Client: The target is a DUF2218 domain-containing protein from Alphaproteobacteria: MTDATETQRAVAEVRTAHAKRYMGQLCKHFAHKVPAELEETSGVVRFPFGTLHARAEDDRLILEVEATPENLARIEEVTASHLVRFAFREEIAIDWRPA

My starting nanobody, numbered sequentially, is: QVQLVESGGGLVQAGGSLRLSCAASGFTQPILADAWYRQAPGKEREWVAAITGLLGTTRYADSVKGRFTISRDNAKNTVYLQMNSLKPEDTAVYYCNVQILRGDVYIIPYWGQGTQVTVSA

Modelled complex:
């Protein structure tokens, strides 16, 4: 039986030359509604349904989400859908895998 | 007007299979995720499986992994739950759940009326 209160983690590595810009857009966008922290190469967004951690490298954006099993797909999709909008000038691949 | 119509429930022997369907209509916004929940008598409603709207990512509760498969037919706007190797403990009312995102951070759930699944020994 799965413990519904126990959190799980998932990671996506998004190849892009614009990792810092996208990370900044994610954090700044959500900061209007939820607690968010943004530093030069890292950021955190704390949704009611889970937490997103972002880390920007020169050639990739590392996204890690943590949520209950029920909420894991939701936070993955919220993150991915917004990132796809910000990345409107390029094709990016977002592939979530267990951490 | 938003409408969720579930079908496919019934009585089945242990070890058998059923396929549940949930047809969705009236949504004017992209669907964040589709999910199935279930509730047995005297127990809290529990999450069973989810499939996301954009990426199509599937997730399952541990109790059903390897036995249940969630899928979506985008042309029919219908979500399915294929349930194989059914056990008496799978007996429950199964609810279709569709979620949209409002205000970028608010998850708004819509629920079907439920369909009974009964698994006899």
């Amino acid at each position: 039986m799965t413990d519904a209160t126990e959190t799980q983690r998932a990671v996506a590595e998004v190849r892009t030359a614009h990792a810092k810009r996208y990370m900044g857009q994610l954090c700044k966008h959500f900061a209007h509604k939820v607690p968010a922290e943004l530093e030069e190469t890292s950021g955190v967004v704390r949704f009611p349904f889970g937490t997103l951690h972002a880390r920007a490298e020169d050639d990739r954006l590392i996204l890690e989400v943590e949520a209950t099993p029920e909420n894991l797909a939701r936070i993955e999709e919220v993150t991915a859908s917004h990132l796809v909008r910000f990345a409107f000038r390029e094709e990016i691949a977002i592939d979530w895998r267990p951490a | 007007q938003v409408q969720l119509v579930e079908s496919g429930g019934g009585l089945v022997q242990a070890g058998g299979s059923l396929r549940l369907s949930c047809a969705a209509s009236g949504f004017t916004q992209p669907i964040l995720a589709d999910a199935w929940y279930r509730q047995a008598p005297g127990k809290e409603r529990e999450w069973v499986a989810a499939i996301t709207g954009l990426l199509g990512t599937t997730r399952y509760a541990d109790s059903v992994k390897g036995r249940f498969t969630i899928s979506r037919d985008n042309a029919k706007n219908t979500v399915y739950l294929q349930m194989n190797s059914l056990k008496p403990e799978d007996t429950a009312v199964y609810y279709c759940n569709v979620q949209i995102l409002r205000g970028d951070v608010y998850i708004i759930p819509y629920w079907g009326q439920g369909t009974q699944v009964t698994v006899s020994a």

Where does it sit?

Consultant: Mainly along the target helix spanning Pro69 to His82, with CDR3 reaching the target's His29, Lys33 and Phe49. All structures and outcomes here are computed predictions, not measurements. The best design so far is our template.

Client: What about L32S, L101I and V105W? Leu32 in CDR1 touches target Glu77 and Val78. In CDR3, Leu101 touches Val78, and Val105 meets Phe30, Lys33, Val34 and Phe47.

Consultant: This mutant underperforms badly in silico. Trp105 adds target Pro48 and Phe49, and Ile101 adds Glu77, but Ser32 barely makes contact and CDR2 loses hydrogen bonds to Glu77. Extra bulk may shift the binder.

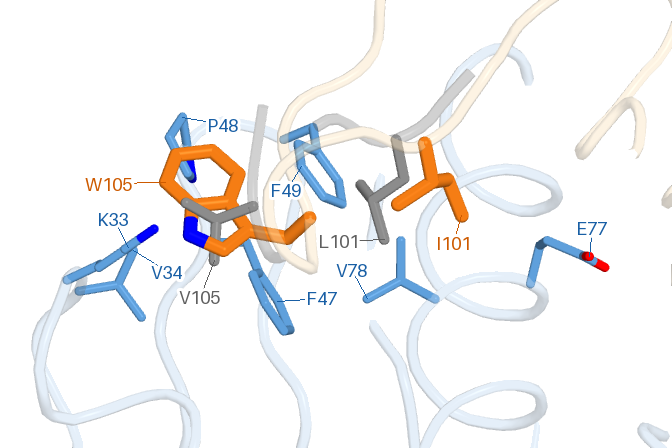
V105W and L101I near target Phe49 and Val78, with old side chains gray, new ones orange and target residues blue. Throughout, dashed lines are the polar contacts of just the one model drawn; the text counts only contacts that most of the models share.

Client: And L54G, Q99E and D104G? Leu54 in CDR2 touches target Ser81; in CDR3, Gln99 hydrogen-bonds to Arg74, and Asp104 to His29 and His82.

Consultant: The modelled interface deteriorates sharply. Glu99 gains a salt bridge to target Arg74, but the glycines give up the Ser81 contact and histidine bonds, which may outweigh it.

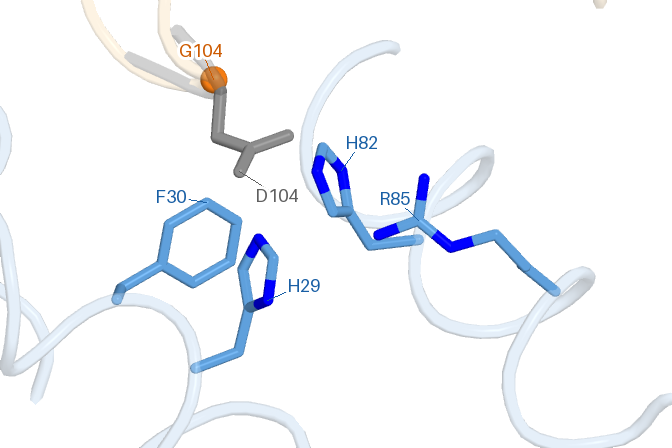
D104G beside target His29 and His82.

Client: L101N alone, replacing the leucine against target Val78?

Consultant: It is predicted to impair binding severely, and no reliable pose emerges. A polar amide probably suits that hydrophobic spot poorly.

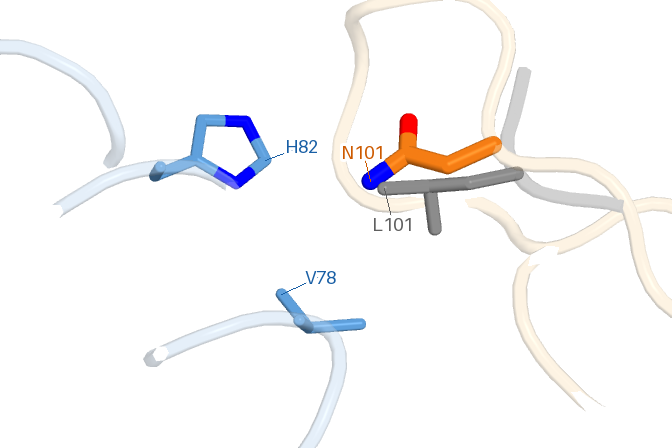
L101N beside target Val78 and His82.

Client: L32A, shortening the leucine against target Glu77 and Val78?

Consultant: That is predicted to be very harmful, leaving the placement uncertain. Alanine is presumably too small to replace leucine's packing.

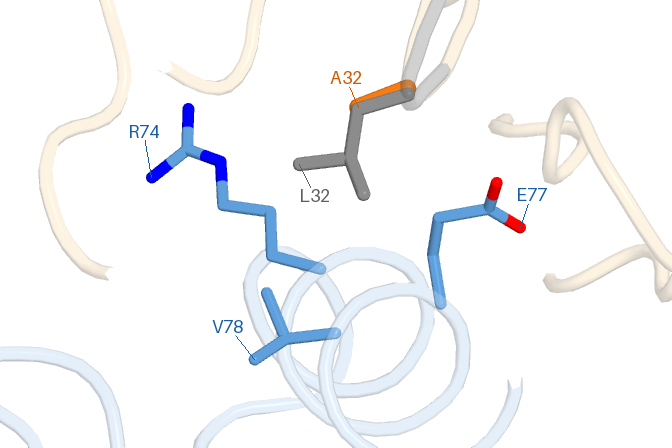
L32A near target Arg74, Glu77 and Val78.

Client: L32E, L54V and L55E? All three leucines contact target Glu77, the latter two through backbone hydrogen bonds.

Consultant: The mutant falls far behind in silico, without a trustworthy pose. New negative charges near target Glu77 could be repelled.

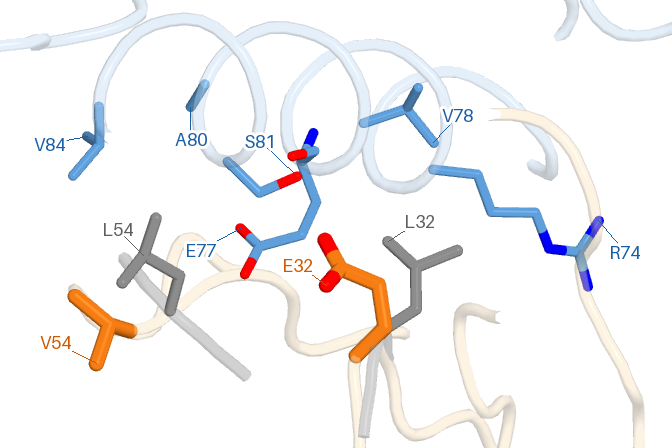
L32E and L54V laid onto the template's pose, near target Glu77 and Ser81.

Client: T52A, L101R and D104E? Thr52 in CDR2 hydrogen-bonds to target Glu77, Leu101 touches Val78, and Asp104 bonds to both histidines.

Consultant: Predicted binding is greatly impaired, with no dependable pose. Losing a hydroxyl, putting charge against target Val78 or lengthening the acid could each contribute.

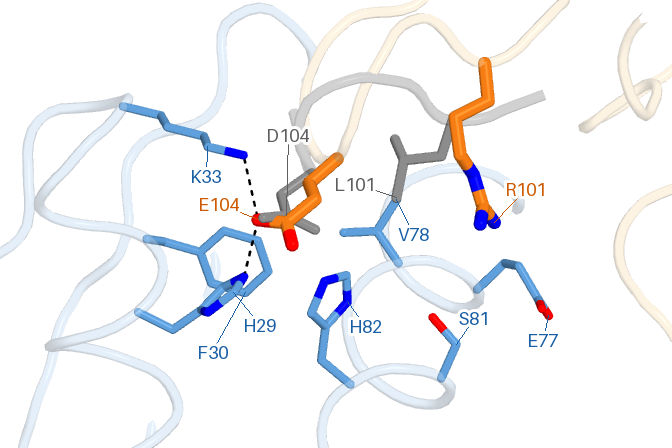
D104E and L101R near target His29, Val78 and His82.

Client: T57I? That CDR2 threonine only grazes target Glu76.

Consultant: It outperforms the template in silico and replaces it. Ile57 packs against target Ala73, Glu76 and Glu77. Glutamates have nonpolar stems, so a larger hydrophobic side chain can plausibly lie across them.

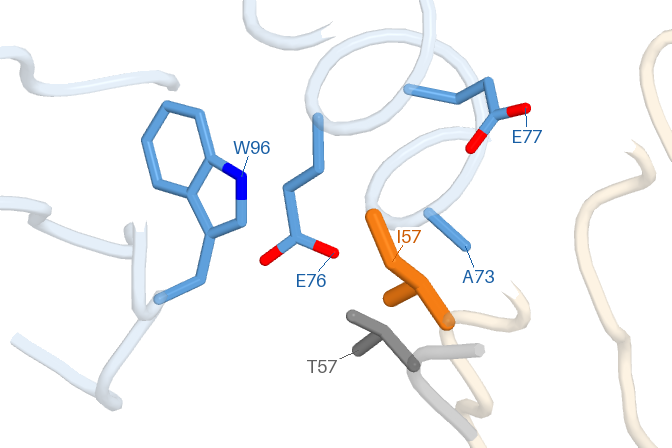
T57I beside target Ala73, Glu76 and Glu77.

Client: R59G, G103L and D104S? Arg59 in CDR2 touches target Leu72 and Ala73 and pairs with Glu76. In CDR3, Gly103 brushes Lys33, while Asp104 now pairs with Lys33 besides bonding to the histidines.

Consultant: Together they are predicted to be very harmful. Leu103 packs against target Lys33 and Ser104 against Phe30, but Gly59 loses contact. Removing both salt bridges and the histidine bonds is the likely cost.

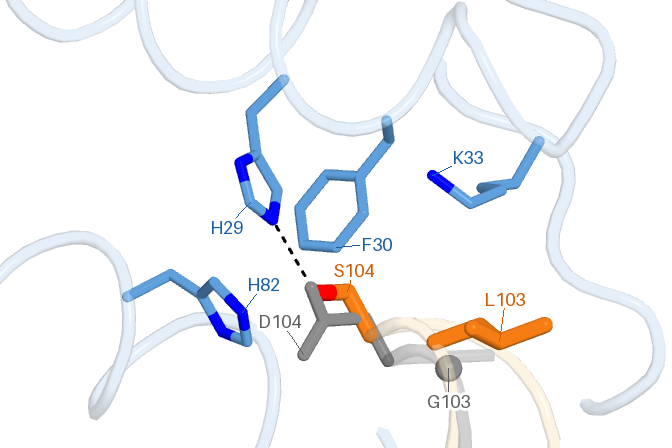
D104S and G103L near target His29, Lys33 and His82.

Client: G53S, L54A and G103D? Gly53 in CDR2 skims target Glu77, Leu54 contacts Glu77 and Ser81, and Gly103 skims Lys33.

Consultant: They are predicted to be harmless, and the template stays. Ala54 loses target Ser81 but keeps the Glu77 bond, which needs only backbone. Ser53 and Asp103 remain marginal contacts.

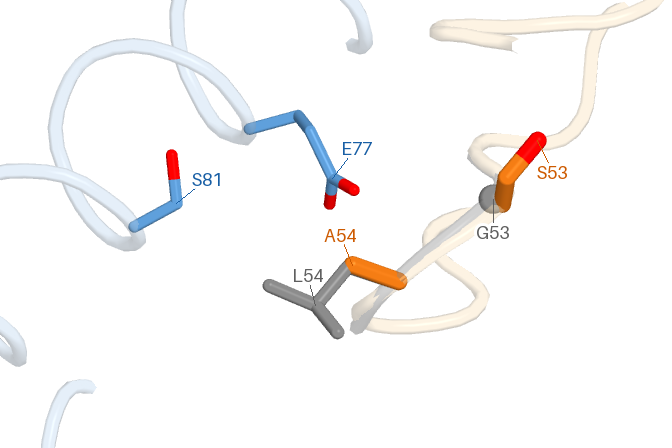
L54A and G53S near target Glu77 and Ser81.

Client: L54A and G103D again, now with T58I? Thr58 in CDR2 has no steady target contact.

Consultant: The modelled interface improves, and all three edits carry forward. Ala54 keeps its bond to target Glu77, Asp103 barely reaches Lys33, and Ile58 makes no lasting contact. Adding Ile58 or omitting Ser53 could matter; the contacts don't explain it.

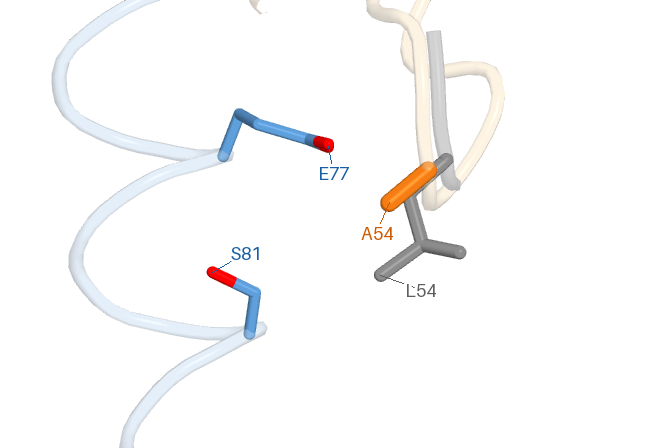
L54A beside target Glu77 and Ser81.

Client: T52H, N97V and I107F? Thr52 contacts target Ala73 and Glu77. In CDR3, Asn97 grazes Arg74, and Ile107 packs against Phe49 and Arg74.

Consultant: This mutant underperforms by a wide margin in silico. Phe107 keeps its partners and Val97 loses touch. His52 reaches target Arg74 but lacks threonine's hydrogen bond to Glu77. Its ring may crowd the helix, since binder Leu32 and Leu55 also lose interactions.

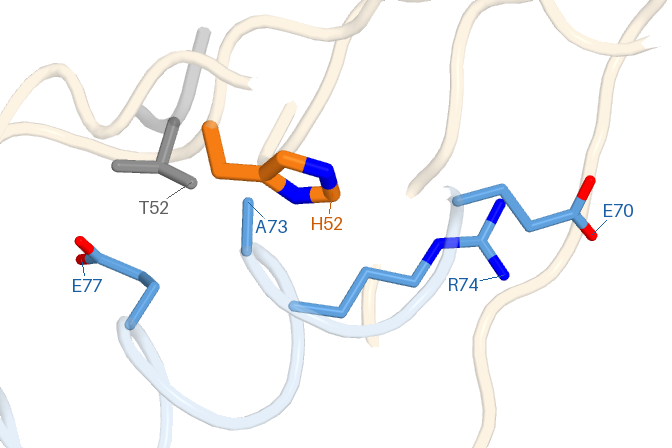
T52H near target Ala73, Arg74 and Glu77.

Client: Y106E? That CDR3 tyrosine just brushes target Lys33.

Consultant: Predicted binding is about unchanged, so the template stands. Glu106 forms no steady contact; a nearby opposite charge doesn't guarantee a salt bridge.

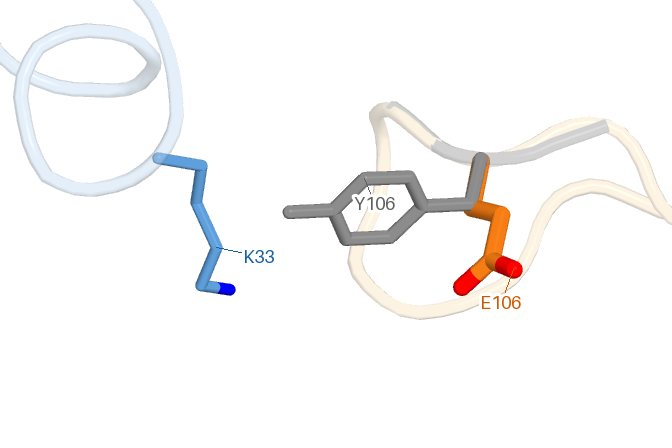
Y106E beside target Lys33.

Client: Q29E, at a CDR1 position without steady target contact?

Consultant: It is neutral in silico and isn't kept. The glutamate also stays clear of the target, which probably explains that.

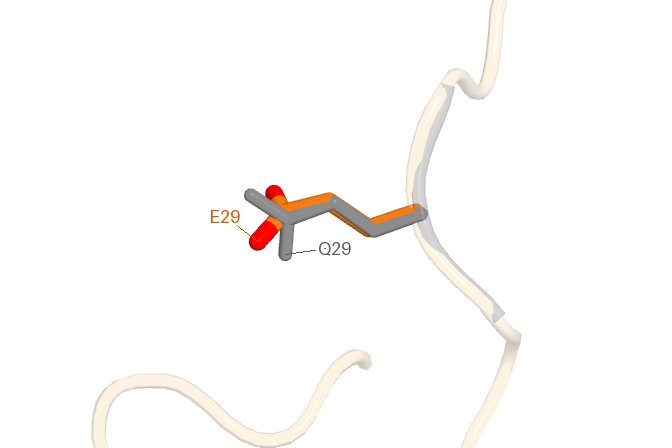
Q29E, with no target residue close enough to draw.

Client: A54L, I57T and I58T, restoring the original CDR2? Ala54 bonds to target Glu77, Ile57 lies across the helix, and Ile58 has no steady partner.

Consultant: The modelled interface deteriorates greatly. Leu54 regains target Ser81, but Thr57 merely grazes Glu76. Lost Ile57 packing is a likely contributor, given that T57I helps alone.

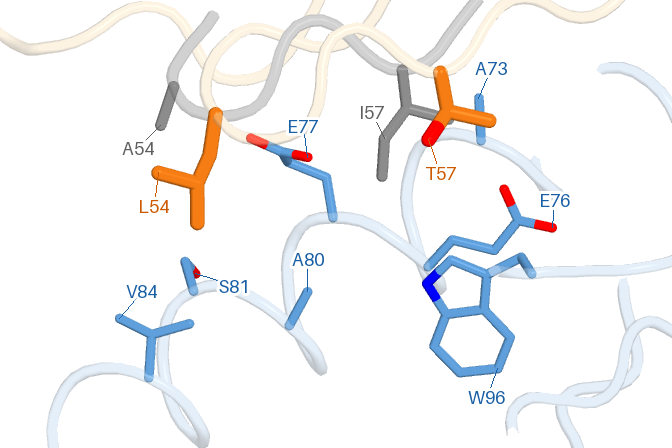
I57T and A54L near target Ala73, Glu76, Glu77 and Ser81.

Client: A33L, L101T and P109H? The binder's Ala33 in CDR1 and Pro109 in CDR3 lack steady contacts, while Leu101 touches target Val78.

Consultant: The combination is predicted to improve binding and becomes the template. Leu33 packs against target Arg74, His109 grazes it, and binder Asp103 and Asp104 gain bonds to target Lys33. Thr101 lets go of Val78, so that contact is dispensable here. Covering Arg74's stem may compensate, though no edit is isolated.

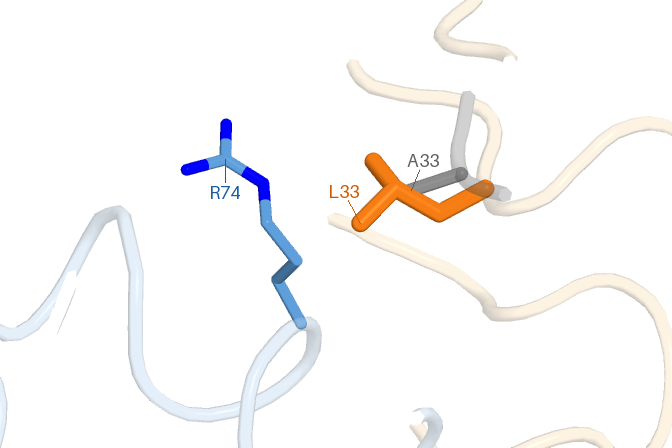
A33L beside target Arg74.

Client: T52L, G53L and R59S? Thr52 bonds to target Glu77, Gly53 skims it, and Arg59 pairs with Glu76.

Consultant: They are predicted to impair binding heavily, and no credible pose remains. Two leucines may crowd the helix just as the polar links to both glutamates disappear.

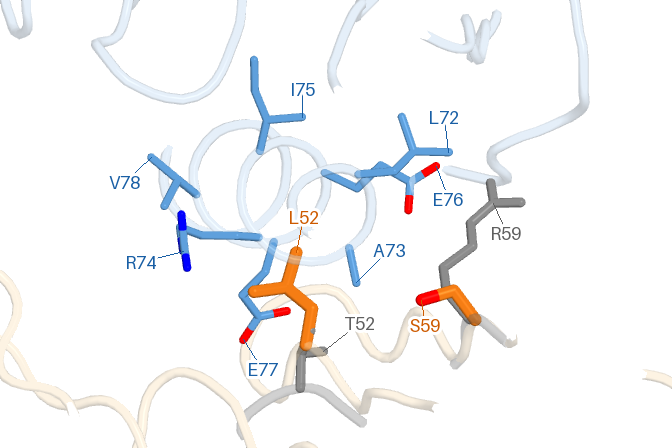
R59S and T52L laid onto the template's pose, near target Glu76 and Glu77.

Client: Which design is best overall?

Consultant: The one carrying A33L, L54A, T57I, T58I, L101T, G103D and P109H. It far outperforms the start in silico, with a confidently predicted interface: QVQLVESGGGLVQAGGSLRLSCAASGFTQPILLDAWYRQAPGKEREWVAAITGALGIIRYADSVKGRFTISRDNAKNTVYLQMNSLKPEDTAVYYCNVQITRDDVYIIHYWGQGTQVTVSA

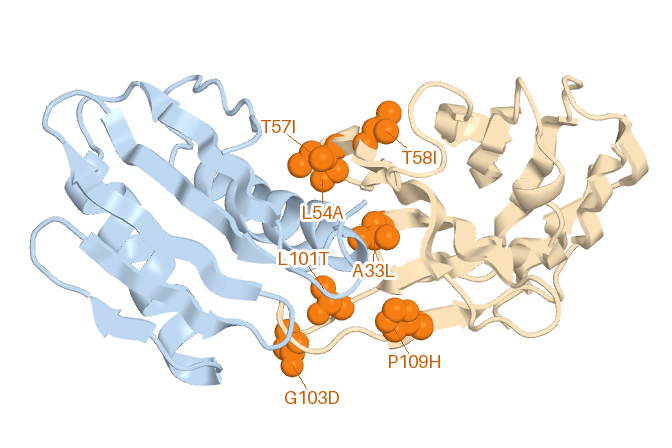
The final complex, target pale blue and binder pale orange, with changed side chains as orange spheres.

Client: So what does this target want?

Consultant: The predictions favor hydrophobic cover along its helix: binder Ile57 over target Ala73, Glu76 and Glu77, and binder Leu32, Leu33 and Ile107 against Arg74. Binder Val105 meets target Lys33, Val34 and Pro48, while the unedited framework residues Tyr37 and Trp47 hold target Glu70.

They also favor keeping the binder's polar anchors: Thr52 and the backbone at 54 and 55 for target Glu77, Arg59 for Glu76, Gln99 for Arg74, and Asp104 for His29, Lys33 and His82. Evidence for these comes from combined edits.

Avoid shrinking binder Leu32 or placing asparagine at 101, and be wary of bulk at 52 or acids facing target Glu77. Binder positions 29 and 106 appear tolerant, but glutamate there offers no predicted gain.